Student: The target is the putative regulatory protein SAMN02745217_04194 from the Terrabacteria group, possibly a single domain of it: MNRLINVGFGNVVNADKIVGIISPEAAPIKRLVQNAKDAGNAIDATCGRKTKAVLVMDSGHLVLSSLLPDTISNRVNMKEISE

The starting minibinder has 94 residues: SPEFMRFAKALLKDVKALIKDTKKLVKKISPSEKKLLKDAKKILKDLKKSKKKVKALIKDPGPNPFPKLGYLMDLYLVLKADYDEAKKEYDANN

The predicted pose of the binder on its target:
Amino acid sequence: MNRLINVGFGNVVNADKIVGIISPEAAPIKRLVQNAKDAGNAIDATCGRKTKAVLVMDSGHLVLSSLLPDTISNRVNMKEISE
Amino acid sequence: SPEFMRFAKALLKDVKALIKDTKKLVKKISPSEKKLLKDAKKILKDLKKSKKKVKALIKDPGPNPFPKLGYLMDLYLVLKADYDEAKKEYDANN
Repeated sequence: MNRLINVGFGNVVNADKIVGIISPEAAPIKRLVQNAKDAGNAIDATCGRKTKAVLVMDSGHLVLSSLLPDTISNRVNMKEISE
Repeated sequence: SPEFMRFAKALLKDVKALIKDTKKLVKKISPSEKKLLKDAKKILKDLKKSKKKVKALIKDPGPNPFPKLGYLMDLYLVLKADYDEAKKEYDANN
């Protein structure tokens, strides 16, 4: 059903609402992030560390994480109930 | 809890190993690569702080240690990724 995943430092998102997980390496993606920040649509979950992943949410918000996209993807793909 | 101790000790081992690797990287970086050297030294500083916190958590876990352990695990993953990026930049320059 709704499964919450930790995207770093105890910040959780609904895994079912993630549209994509993008690396912010390319300049166009960095511009996208800045535009979302300016519009109030960026949620900073980095705890002051470098952004390594941009989660595109189905609402149009971006969630910024300092975890790698692969780390977040692995958490999304886990099926076990873990504490 | 035995599960907590197993995970915490494994994390400590991983943090110690990354400290060792980061020290080696800091030693290899030319002083003329000022930004890369600064980045590597910051990674090392943060890892040493993390090691201290992991050791303290092992010594005195308290009644609910898993959230604190989870935070420290996420910090390790962030610092590992920072190290890998710095190492890649070093290798590209050398």

Where does it sit?

Tutor: Its helix 3 lies across a site that includes the target's loop residue Phe9 and the positively charged Arg49, Lys50, Lys52 and Arg75. Helix 2 also reaches target Arg49. All structures and binding outcomes here are computed, not measured.

Student: Would the first mutation, L77A, leave binding unaffected?

Tutor: No, predicted binding drops, so the start remains our baseline. Binder Leu77, in helix 3, grazes target Leu67, Thr71 and Arg75. Alanine reaches only Leu67, suggesting that those light contacts matter.

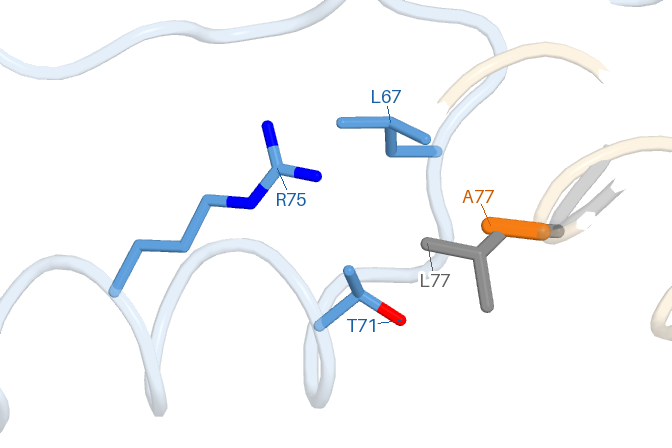
L77A beside target Leu67, Thr71 and Arg75, with the old side chain gray, the new one orange and target residues blue. Only one of the repeated predictions is pictured each time, with dashes for its possible hydrogen bonds; the discussion ignores those that don't recur across predictions.

Student: Would L77I/L79E compromise the binder's hold?

Tutor: Yes, severely, in the prediction. These helix 3 leucines skim the target, binder Leu79 at target Arg49. Glutamate could in principle pair with that arginine, but the variant cannot be placed reliably, and neither mutation can be blamed alone.

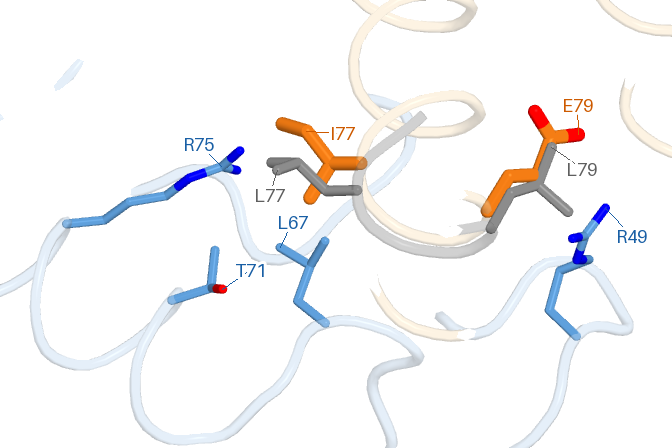
L77I/L79E with target Arg49, Leu67, Thr71 and Arg75.

Student: Can I order Y71H/L77Y without worrying about losing binding?

Tutor: No, binding is expected to drop. Binder Tyr71, in helix 3, rests against target Phe9. Histidine offers a smaller, more polar ring, and tyrosine may crowd position 77, but the variant's placement is too uncertain to tell.

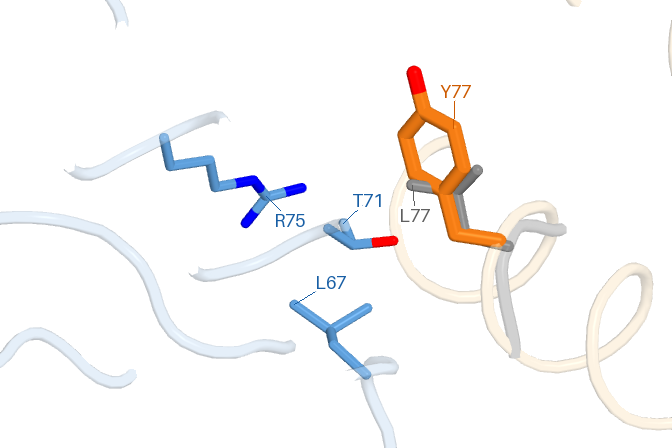
L77Y with target Leu67, Thr71 and Arg75.

Student: Is it true that V15T leaves binding unaffected?

Tutor: Yes, predicted binding is essentially unchanged, and the baseline stays. Neither residue at this helix 1 position keeps contact with the target. The backbone of binder Val78 gains a hydrogen bond to target Lys52, without evident benefit.

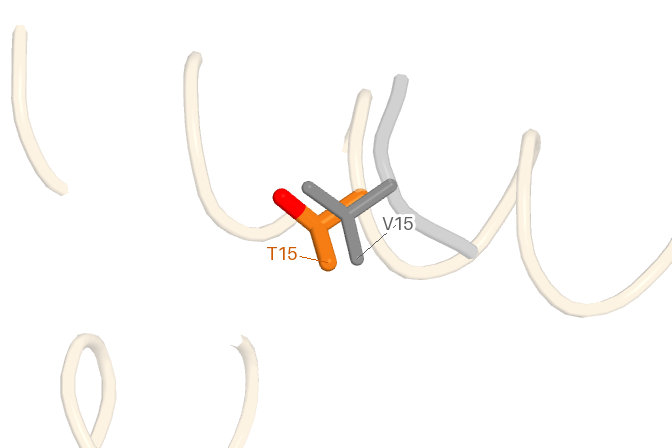
V15T, with no target residue near enough to draw.

Student: Would F4L/F7E weaken the hold?

Tutor: Unlikely; the modelled hold tightens, and this becomes the baseline. Both helix 1 positions lack steady target contacts before and after, so the contacts do not explain the gain.

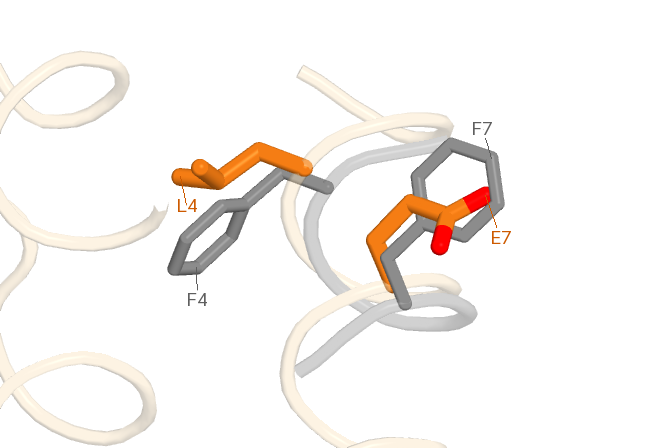
F4L/F7E, with no target residue near enough to draw.

Student: Is L79I/A81Q safe to order?

Tutor: No, predicted binding falls sharply. In helix 3, binder Ala81 fits against target Lys52 and Leu68. Glutamine hydrogen-bonds to target Thr71 and the backbone of Ser66 and Leu68, while binder Ile79 still brushes target Arg49. However, binder Glu85 loses its salt bridge to target Lys50, and binder Leu77 its packing against target Leu67. The new bonds may come at the expense of the surrounding fit.

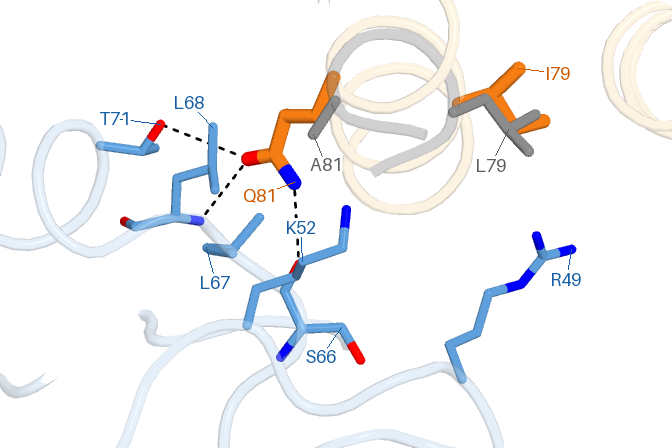
L79I/A81Q with target Arg49, Lys52, Ser66, Leu67, Leu68 and Thr71.

Student: Does D14N leave binding as it is?

Tutor: No, computed binding rises, so D14N joins the baseline. It removes a negative charge from helix 1, where neither residue steadily touches the target. Binder Leu77 loses its packing against target Leu67 here too, and the contacts leave the improvement unexplained.

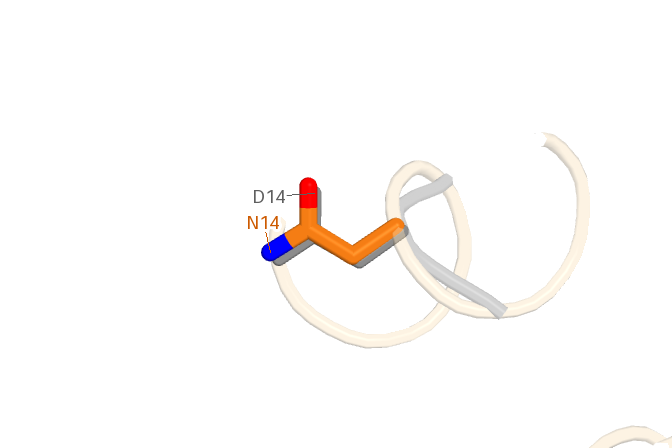
D14N, with no target residue near enough to draw.

Student: Would D46V compromise the hold?

Tutor: Yes, the predicted hold weakens. Binder Asp46, in helix 2, forms a salt bridge with target Arg49, which valine merely grazes. Binder Lys42 no longer sits close to that arginine's like charge, but this relief apparently cannot repay the lost bridge.

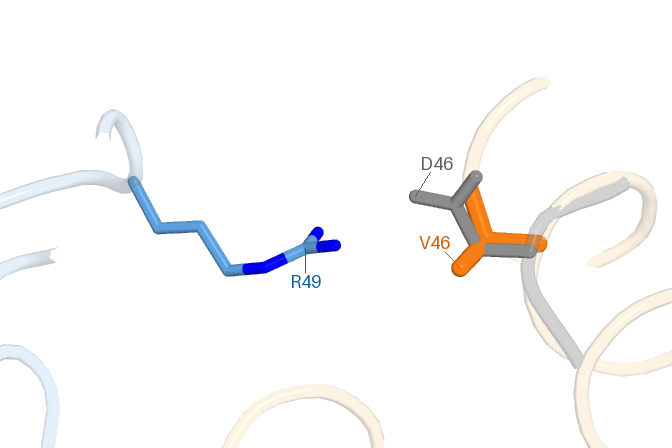
D46V with target Arg49.

Student: Can I order L77S/V78W without risking binding?

Tutor: No, a large loss is predicted, with no dependable arrangement of the complex. Binder Val78, in helix 3, nestles against target Phe9 and Ser66. Tryptophan may be too bulky there, while serine gives up the hydrophobic reach of binder Leu77. Either could contribute.

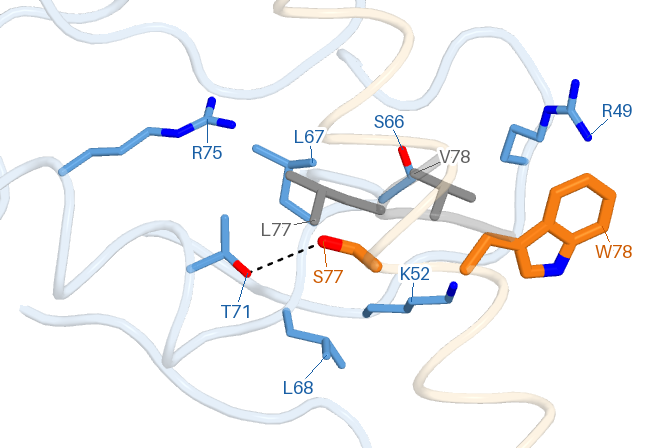
L77S/V78W with target Arg49, Lys52, Ser66, Leu67, Leu68, Thr71 and Arg75.

Student: Would binding be unaffected by K49S/Y71I?

Tutor: No, modelled binding drops. Binder position 49, in helix 2, has no lasting target contact either way. Isoleucine at 71 still meets target Phe9, but binder Asp74 loses its hydrogen bond to target Asn6. Perhaps the larger tyrosine helps keep that neighbourhood aligned.

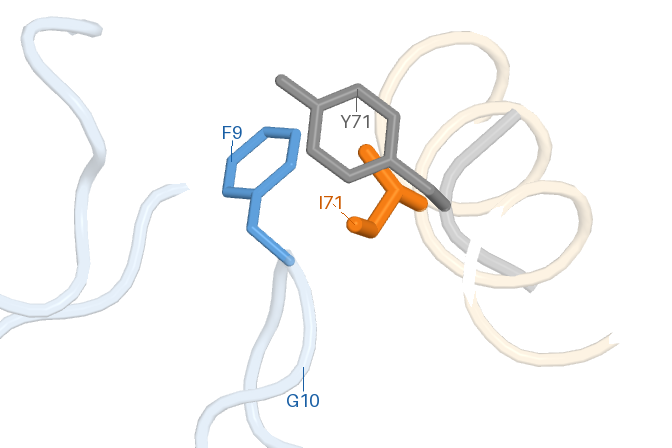
Y71I with target Phe9 and Gly10.

Student: Is E7D/F66A likely to loosen the hold?

Tutor: Unlikely; the computed hold stays about the same, and neither mutation is kept. Binder positions 7, in helix 1, and 66, in helix 3, make no persistent target contact before or after, which may explain the tolerance.

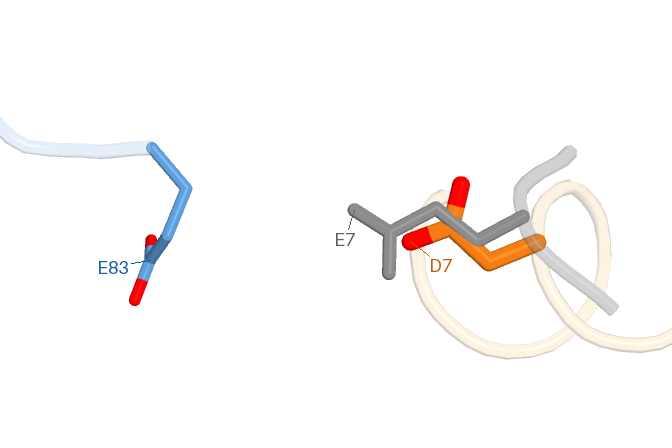
E7D with target Glu83.

Student: Could I order L75F/V78Q and keep binding?

Tutor: No, binding is expected to fall steeply. In helix 3, binder Leu75 lightly touches target Phe9 and Arg49, and binder Val78 sits against target Phe9 and Ser66. Extra bulk and a polar amide may suit this patch poorly, though there is no trustworthy placement to confirm it.

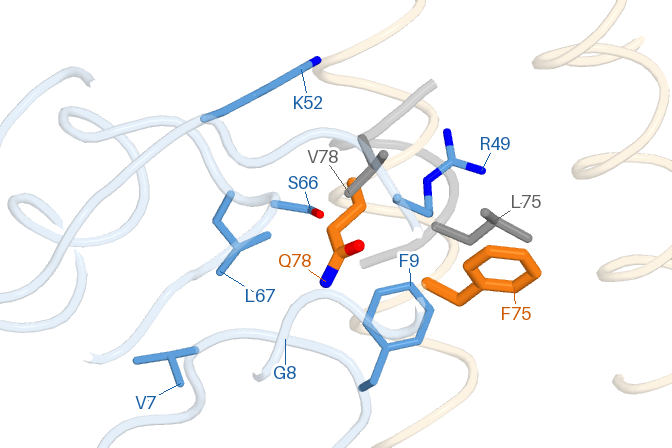
L75F/V78Q with target residues including Phe9, Arg49, Lys52 and Ser66.

Student: Is it true that D74S/E85Y makes no difference?

Tutor: No, predicted binding drops greatly. Binder Asp74 hydrogen-bonds to target Asn6 and the Phe9 backbone, and forms a salt bridge with target Arg75. Further along helix 3, binder Glu85 pairs with target Lys50. The variant's contacts are uncertain, but removing both acids plausibly spoils the charge match.

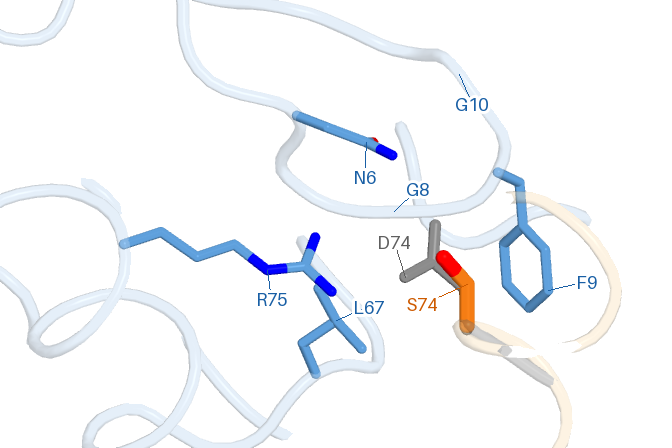
D74S, laid onto the earlier design's pose, with target Asn6, Gly8, Phe9, Gly10, Leu67 and Arg75.

Student: Would D39E compromise the hold?

Tutor: Unlikely; the predicted hold is about the same, so the baseline stands. Binder Asp39, in helix 2, has no steady target partner, whereas the longer glutamate forms a salt bridge with target Lys50. That may add little because the baseline already pairs this lysine with binder Glu85.

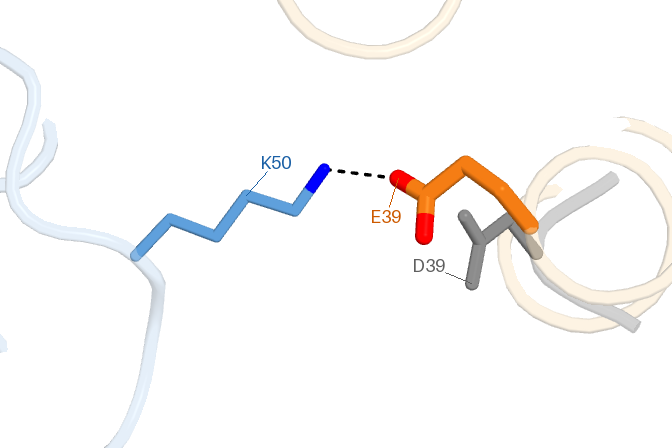
D39E with target Lys50.

Student: Can I order Y71I/L75Y without worry?

Tutor: No, computed binding is far weaker. Binder Ile71 keeps contact with target Phe9, and binder Tyr75 presses against target Phe9 and Arg49, which leucine only skims, hydrogen-bonding to the arginine. Yet binder Asp74 again loses its bond to target Asn6. Both rounds with Y71I share that loss, and the larger drop here hints that tyrosine at 75 adds a cost.

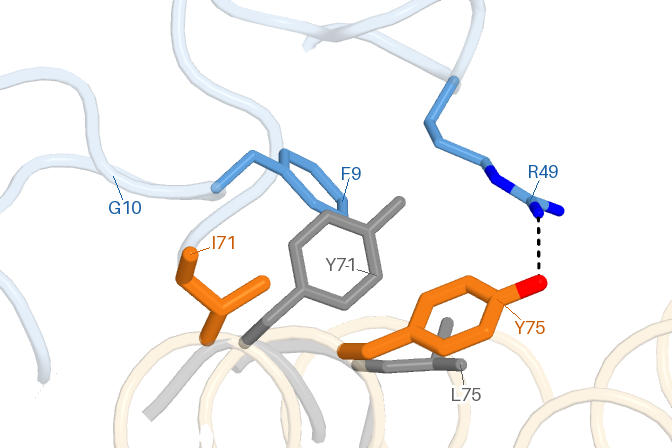
Y71I/L75Y with target Phe9, Gly10 and Arg49.

Student: Would Y71W/M73E leave binding unaffected?

Tutor: No, predicted binding rises, and both mutations are kept. Tryptophan retains the tyrosine's contact with target Phe9 and extends to target Cys47. Binder position 73, also in helix 3, has no steady target contact either way. The broader ring is a plausible cause, though no round isolates it.

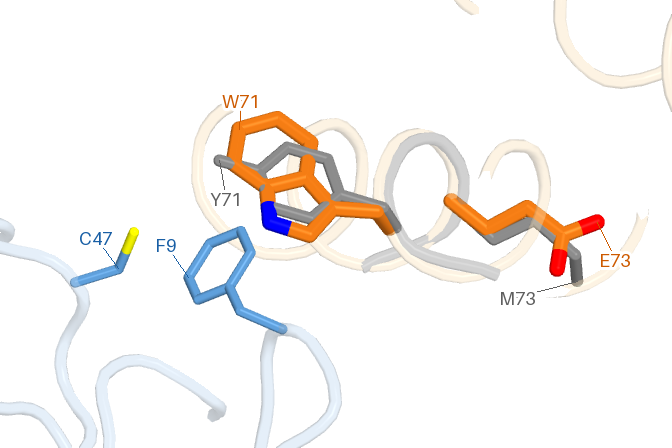
Y71W/M73E with target Phe9 and Cys47.

Student: Which design comes out best overall?

Tutor: The one carrying F4L/F7E/D14N/Y71W/M73E. It is predicted to bind far better than the start, with a confidently modelled interface: SPELMREAKALLKNVKALIKDTKKLVKKISPSEKKLLKDAKKILKDLKKSKKKVKALIKDPGPNPFPKLGWLEDLYLVLKADYDEAKKEYDANN

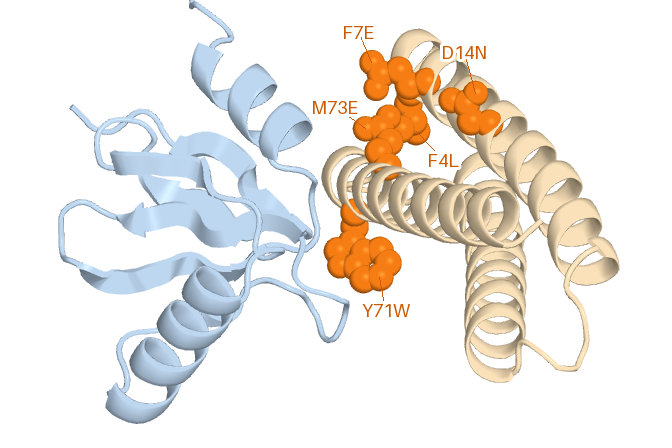
The final complex, with the target pale blue, the binder pale orange and side chains that differ from the start as orange spheres.

Student: So what does this target want from a binder?

Tutor: The predictions favor acids facing its positive charges: binder Asp46 with target Arg49, Asp82 with target Lys52, Glu85 with target Lys50, and Asp74 with target Arg75, where it also hydrogen-bonds to target Asn6 and the Phe9 backbone.

They also favor a hydrophobic face on binder helix 3, with a large aromatic at 71 and a compact valine at 78 against target Phe9, leucines at 75 and 77, and a small alanine at 81. Helix 1 changes can help, for reasons the contacts do not reveal.

They argue against stripping the interface acids, shrinking binder positions 71 or 77, or putting larger side chains at 75, 78 or 81, though much of that evidence comes from paired mutations. An added hydrogen bond or salt bridge is no guarantee of better predicted binding, especially when existing ones are lost.